# Minibinder edits against a Microbacterium PKD domain-containing protein

The target was a PKD domain-containing protein from an unclassified Microbacterium, and the sequence used may represent just one domain of it.

Target sequence: MARFVPSTATVAGEPDNVAVVGLPANFLSSAKTETISGTILGRALTIRFTPVNYAFDYGDGEQRTSTTPGTAWDASGQAQFTPTDTSHVYKQPGTYTVTVTVTYAADIDLGTGWIPINGTLNGPPANQQIRVVKAHTALVQGTCLERPKAPGC

Starting design, a 94-residue minibinder: MKKYEYEVIIKGDDSKDPFFRVAIQLVKEFINELIDEVGGNGELLLPLIGEDPGDPNVFRLRFVVDEDDPNITTVYVTSLKTGEEAELTFTRIQ

Computed backbone of the complex, before any changes:
Amino acid sequence: MARFVPSTATVAGEPDNVAVVGLPANFLSSAKTETISGTILGRALTIRFTPVNYAFDYGDGEQRTSTTPGTAWDASGQAQFTPTDTSHVYKQPGTYTVTVTVTYAADIDLGTGWIPINGTLNGPPANQQIRVVKAHTALVQGTCLERPKAPGC
Amino acid sequence: MKKYEYEVIIKGDDSKDPFFRVAIQLVKEFINELIDEVGGNGELLLPLIGEDPGDPNVFRLRFVVDEDDPNITTVYVTSLKTGEEAELTFTRIQ
């Protein structure tokens, strides 16, 4: 008997699973609509799983839900390090585990078209470690007395 | 502070070090602020401090303004931890 469960999705953070304290990191789920064919009680069938909700746990005590898997900054024409529907801002450096749970609706096709199955189901949680750094810059040197033309003077 | 639009050409952005790649993205996103801060040729340090503050990833940013065209600035990004280097050439278009 074929297994009728969604495949394991993934989660990733932009940029490169590294976040900068105080700047948004953009989290993306790989989940998509998928179909699985098999048999139940000797009858051929196809089941279609459609993602309908994404629950993000950012690993620092904060959580967010979204109806979309997220969109890469470049794909949406959006600047790097800007807020999205699935982004998060970390306040402390460290290593966090981000977890995404995807909720699916299901339809079944017994050869005559799609029929919705009542209820929803969760796929296996996806995990990703995110390394968070604090960026320190020496872009401005000294005080205004020492550097009177420095920005902010 | 004026915010200009730049086109950027990047050489050496194929590093597998995620911290080096983050440093590149920070330079790309904050180029206006960086150019304003440096005010021409110069160098800056960009430490990225994670869970272990005694072992930061430090990047050197070296700014070179083109001698013939002041709208062109090249930023050399060097990882002091790994020695990797990238070159970002910014051309002001607005």

The site had two parts. Target residues P15, V18, V20, L23 and F81 offered a largely nonpolar surface to the binder's helix 1, with target D16 forming a salt bridge to binder R21. The target strand running from R131 to L139 paired with the binder's strand 2 through backbone hydrogen bonds.

All structures and outcomes described here were computed, not measured. Each trial edited the best design so far, called the parent.

## Trial 1: E37->Q + L46->F

Compared with the starting design, E37->Q + L46->F was predicted to bind better. On helix 1, E37 had only grazed target L139, whereas Q37 hydrogen-bonded to target T137. On strand 2, L46 had made marginal contact with target A135, H136 and T137, and the larger F46 settled against A135 and T137. Either the neutral amide or the added packing could have supplied the gain. Both edits were carried forward.

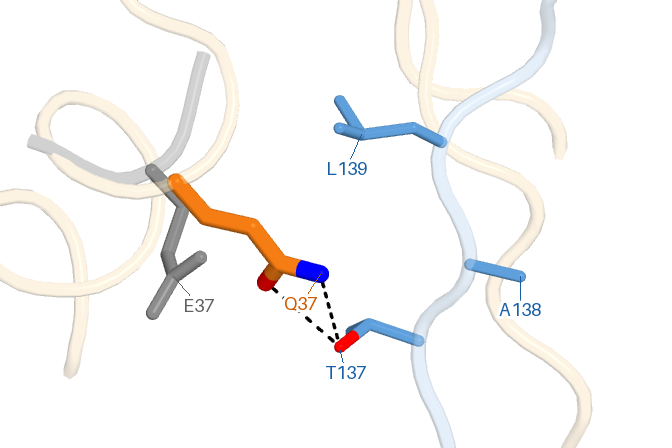
E37->Q near target T137, A138 and L139, with the old binder laid onto the new pose, the old side chain gray, the new one orange and target residues blue. These views use one predicted model apiece and draw its polar contacts as dashes; the text goes by what most predictions agree on, which may be fewer bonds.

## Trial 2: Q25->T + L26->V

The binder with Q25->T + L26->V was expected to bind far less tightly than the parent. In helix 1, Q25 had rested on target F81, and L26 on V20 and F81. The variant could not be placed reliably on the target. Threonine and valine are shorter, beta-branched and less suited to a helix, so they may have both lost reach and weakened the helix. The parent was kept.

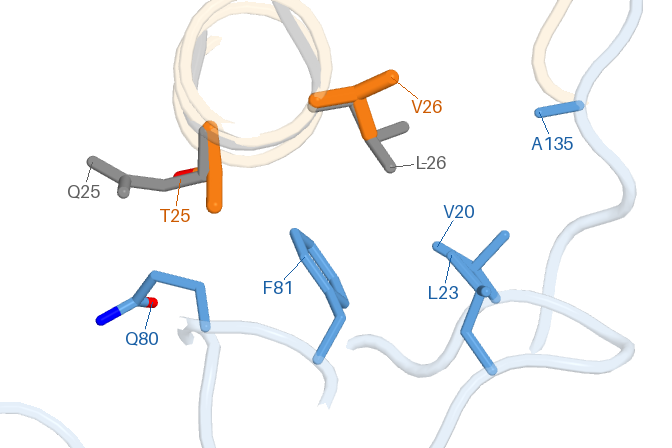
Q25->T + L26->V laid onto the parent's pose, with target V20, L23, Q80, F81 and A135.

## Trial 3: P18->W + L26->F

Variant P18->W + L26->F showed a large loss in predicted affinity. Its pose was also different. P18 had lain at the fringe of target D16, V18 and R131, but W18 sat among F4, I47, F49, A106, I117 and L121. Binder position 26 left target V20 and F81 for L41 and R43. The bulky rings on helix 1 may have fitted the original site poorly or favored another hydrophobic patch. Neither edit was retained.

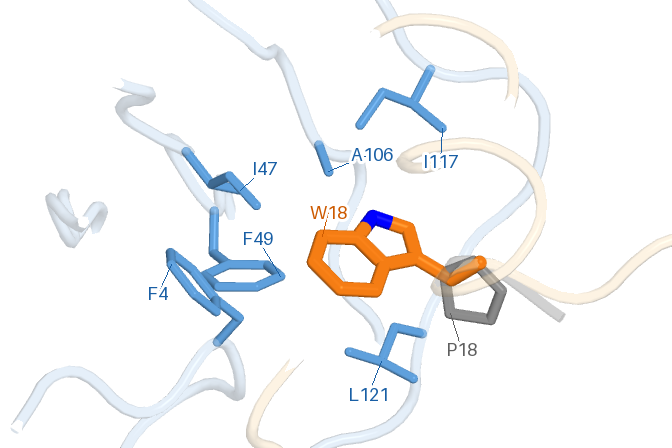
P18->W with target F4, I47, F49, A106, I117 and L121, the old binder laid onto the new pose.

## Trial 4: F19->Y + P47->Y

Against the parent, F19->Y + P47->Y came out better in the prediction. On helix 1, Y19 kept the phenylalanine's packing against target V18 and V133, though not against R131. On strand 2, Y47 lay against target H136 and shared a backbone hydrogen bond with it, as P47 had.

These contacts did not explain the gain. One possibility was that replacing proline, which lacks a backbone NH and fits strands poorly, made strand 2 more regular, but neither edit was tested alone. The variant became the parent.

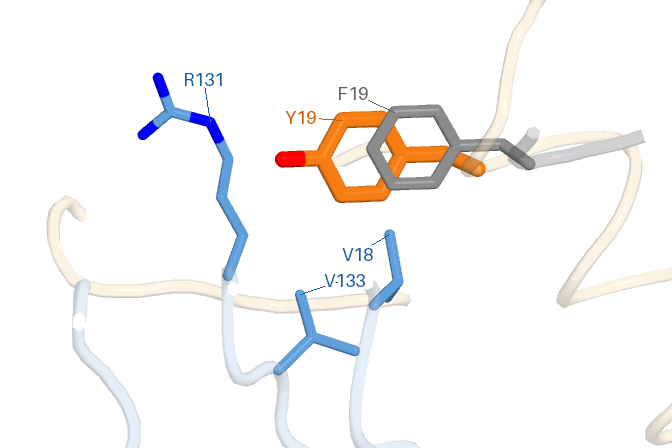
F19->Y with target V18, R131 and V133.

## Trial 5: L34->A + Q37->L + F46->W

With L34->A + Q37->L + F46->W, the binder was expected to hold the target less tightly than the parent did. A34 lost the leucine's faint contact with target T137. Q37 had hydrogen-bonded to T137 and leaned on target L139, while L37 only brushed them. W46 made its own hydrogen bond to T137 and still packed there, but gave up target A135. Binder Y47 also stopped packing against target H136. The new bond apparently did not repay these losses, and the edits were dropped.

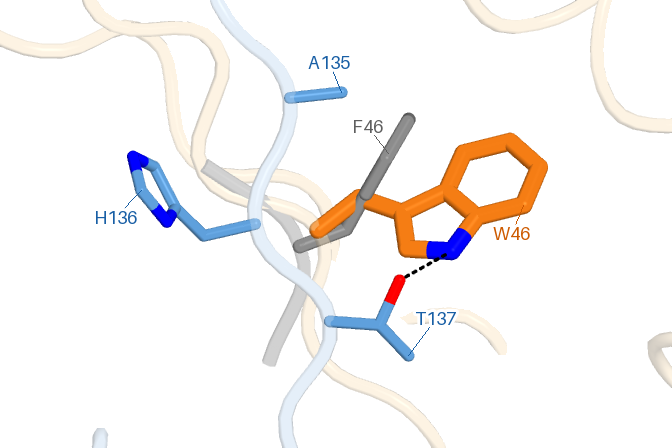
F46->W with target A135, H136 and T137.

## Trial 6: E5->K + Q25->R

Variant E5->K + Q25->R gave essentially no change in computed affinity. Position 5, on binder strand 1, had no lasting target contact with either charge. R25 kept the glutamine's contact with target F81 and added packing on P15, a salt bridge to E14 and a hydrogen bond to Q80. The cost of desolvating and ordering a flexible, charged side chain may have offset those additions. The parent stayed.

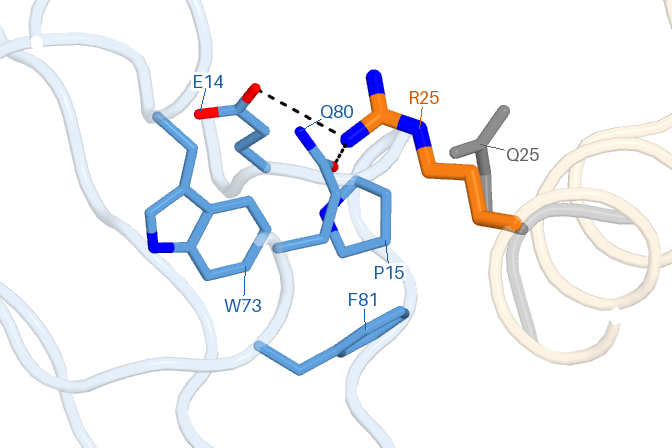
Q25->R with target E14, P15, W73, Q80 and F81.

## Trial 7: L44->M + F46->D + E51->D

Relative to the parent, L44->M + F46->D + E51->D was predicted to be far worse. L44 had packed against target L139, and F46 against A135 and T137, but neither replacement held a steady contact. Binder loop position 51 went from skimming target G94 and T95 to skimming A2.

The pose shifted, separating binder Y19 from target V18 and binder L26 from target V20, and breaking the backbone bond between binder E43 and target V140. A carboxylate at the formerly nonpolar position 46 was a plausible cause, although it was not isolated. The variant was discarded.

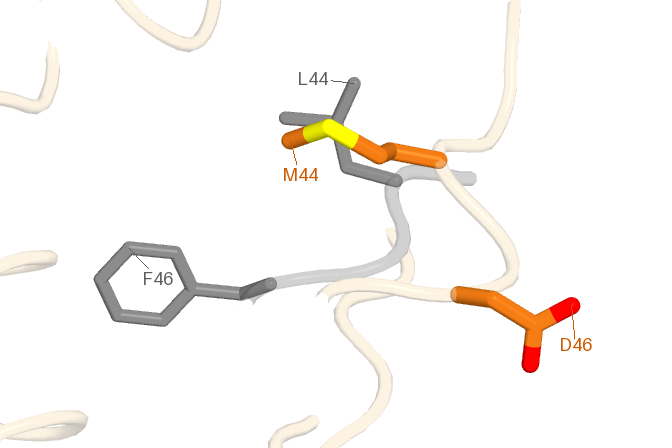
L44->M + F46->D with the old binder laid onto the new pose and no target residue near enough to draw.

## Trial 8: L48->A + E51->H

The binder carrying L48->A + E51->H was expected to bind much more weakly than the parent. L48 on strand 2 had covered target V133 and A135, while E51 had only light contact with G94 and T95. No dependable pose emerged for the variant. Alanine cannot fill a leucine's space, so lost hydrophobic packing seemed the likelier explanation, though the histidine may have contributed. The parent was unchanged.

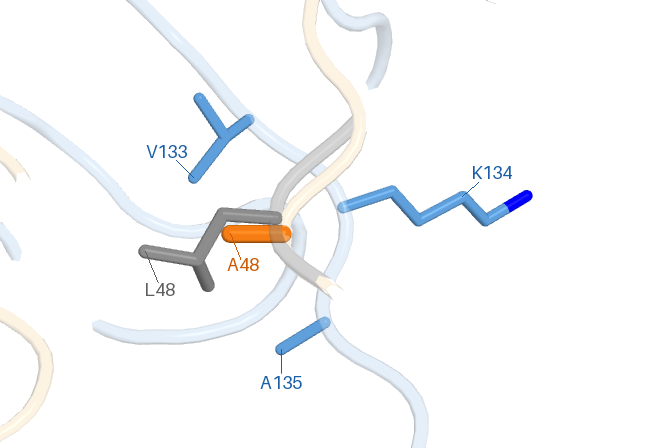
L48->A with target V133, K134 and A135.

## Trial 9: E29->G + L45->V

Modelled against the target, E29->G + L45->V lost affinity. G29 gave up the glutamate's packing against target F81, and glycine may also have loosened helix 1. On strand 2, V45 preserved the backbone bond to target A138, but its side chain met P151 and G152 instead of V140. Valine generally suits a strand, so any cost there more likely came from the altered packing. Neither edit went forward.

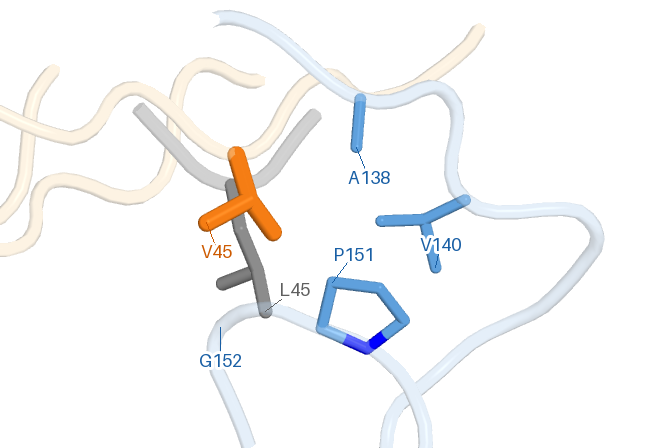
L45->V with target A138, V140, P151 and G152.

## Trial 10: E5->K + Q25->R + D36->E

The prediction for E5->K + Q25->R + D36->E was about equivalent to that for the parent. R25 again reached beyond target F81 to pack on P15, pair with E14 and hydrogen-bond to Q80. Binder positions 5 and 36 had no stable target contact before or after, so lengthening the acid on helix 1 appeared to add nothing to the edits of trial 6. The parent was retained.

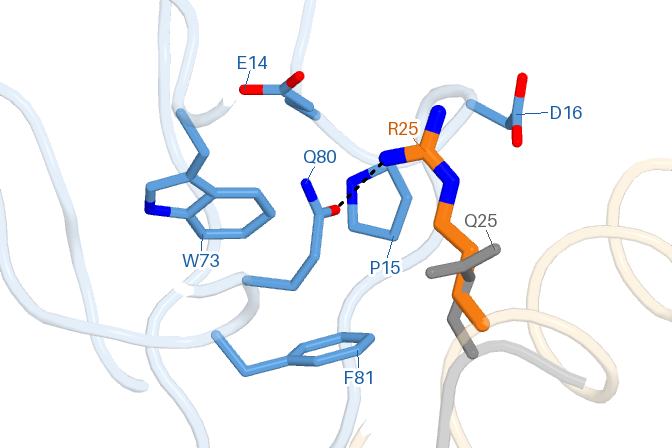
Q25->R with target E14, P15, D16, W73, Q80 and F81.

## Trial 11: L45->I + Y47->N + I49->G

The L45->I + Y47->N + I49->G binder was expected to be far weaker than the parent. These strand 2 positions kept their backbone bonds to target A138, H136 and K134, respectively, and I45 still touched V140 while adding P151. However, N47 lost the tyrosine's packing on H136. Elsewhere, binder L48 no longer packed against target V133, nor binder R21 against target D16.

Backbone pairing alone thus seemed insufficient. Removing a ring and introducing a flexible glycine may have loosened the strand's fit. The edits were rejected.

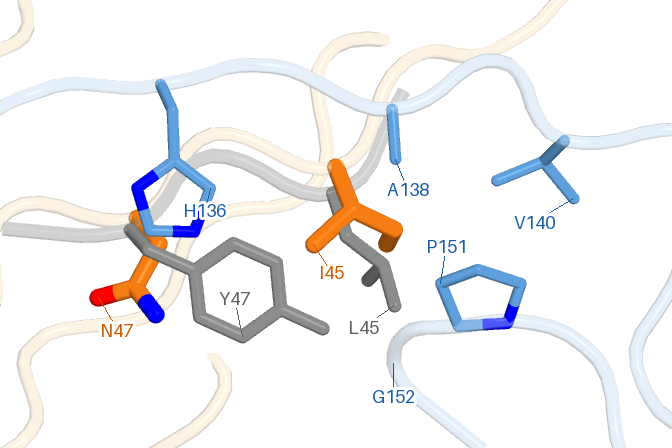
L45->I + Y47->N with target H136, A138, V140, P151 and G152.

## Trial 12: E43->K + Y47->R

Variant E43->K + Y47->R brought a steep fall in predicted affinity. On strand 2, E43 had both packed against and backbone-bonded to target V140, and Y47 had done likewise with H136. The variant had no trustworthy pose from which to read contacts. Added positive charge along the strand, loss of the aromatic ring, or both may have been responsible. The parent stood.

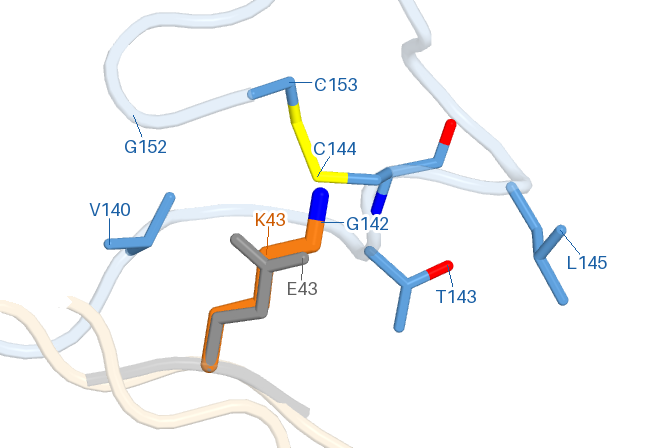
E43->K laid onto the parent's pose, with target V140, G142 to L145, G152 and C153.

## Trial 13: L34->F + N41->R + E43->R

Set beside the parent, L34->F + N41->R + E43->R was computed to bind far worse. L34 had just reached target T137, loop residue N41 had no persistent contact, and E43 had paired with target V140. Once more the binder's placement was uncertain. This trial and trial 12 both put a positive residue at 43, suggesting that the charge reversal was unfavorable, but the other edits, including a bulkier ring at 34, left the cause open. None was kept.

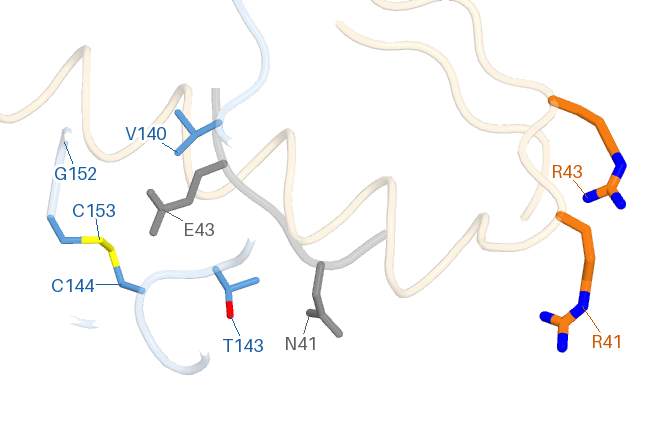
N41->R + E43->R laid onto the parent's pose, with target V140, T143, C144, G152 and C153.

## Trial 14: E5->K + Q25->R + F46->L

The binder with E5->K + Q25->R + F46->L was expected to bind more tightly than the parent. K5, like E5, made no steady target contact. Where Q25 had met only target F81, R25 packed against P15, Q80 and F81, formed a salt bridge with E14 and hydrogen-bonded to Q80. L46, the starting residue restored, kept target T137 but lost A135.

Only F46->L separated this variant from the neutral one in trial 6, so leucine appeared preferable in this background, for reasons the contacts did not reveal. That also hinted, without proving it, that Q37 drove the gain in trial 1. All three edits were carried forward.

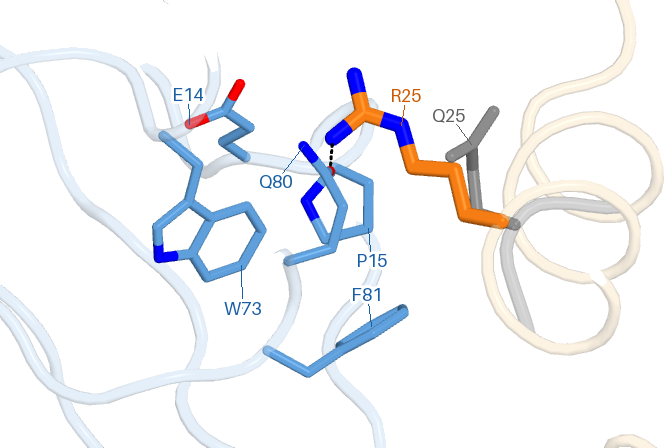
Q25->R beside target E14, P15, W73, Q80 and F81.

## Trial 15: R25->D + E29->F + E51->D

Variant R25->D + E29->F + E51->D left modelled affinity about unchanged. D25 retained the contacts with target Q80 and F81, but lost P15 and the E14 salt bridge and brought its negative charge near D16. F29 lay against Q80 and F81, as E29 had. In the loop, D51 stayed on target G94 and added hydrogen bonding to T95, including its backbone. Gains and losses may have cancelled, or each may have mattered little. The parent was kept.

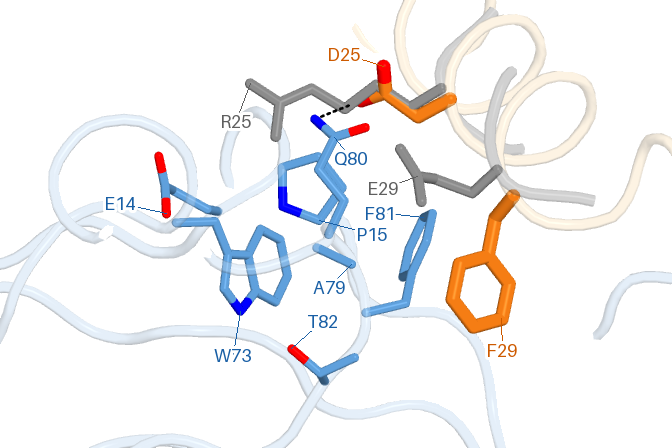
R25->D + E29->F with target E14, P15, W73 and A79 to T82.

## The final design and what the target favored

The best design came from trial 14: MKKYKYEVIIKGDDSKDPYFRVAIRLVKEFINELIDQVGGNGELLLYLIGEDPGDPNVFRLRFVVDEDDPNITTVYVTSLKTGEEAELTFTRIQ

It differed from the start by E5->K + F19->Y + Q25->R + E37->Q + P47->Y and was predicted to bind far better, with a confidently modelled interface. In that model, binder Y19 also hydrogen-bonded to target R131.

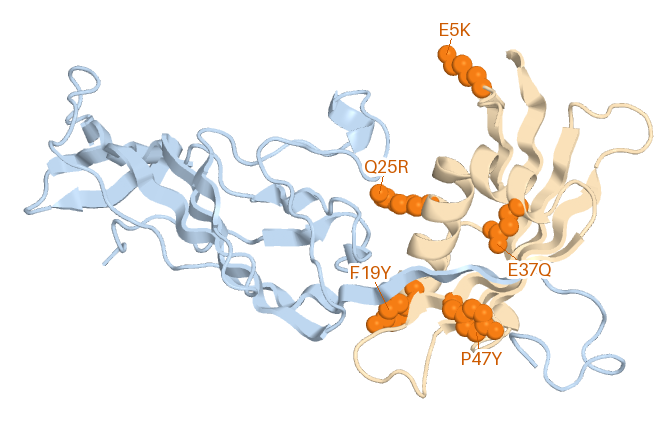
The final complex, with the target pale blue, the binder pale orange and side chains that differ from the start as orange spheres.

The predictions favored a binder strand whose positions 43, 45, 47 and 49 paired with the backbone of target V140, A138, H136 and K134, supported by substantial side chains. Leucines at 44, 45, 46 and 48 covered target L139, V140, T137 and the V133 and A135 patch, respectively, and tyrosine at 47 covered H136.

On helix 1, they favored an aromatic residue at 19 against target V18 and V133, nonpolar V22, L26 and F30 over the neighboring hydrophobic surface, and glutamine at 37 bonding to target T137. Binder R21 paired with target D16, although it, V22 and F30 were never varied. Position 25 accommodated glutamine, arginine or aspartate beside target F81.

The changes to avoid, each seen only alongside other edits, were beta-branched residues at 25 and 26, bulky aromatics at 18 and 26, glycine at 29 or 49, smaller side chains at 47 or 48, an acid at 46, and positive charge at 43 or 47. Across the predictions, preserving the packing of helix and strand appeared to matter more than adding polar contacts.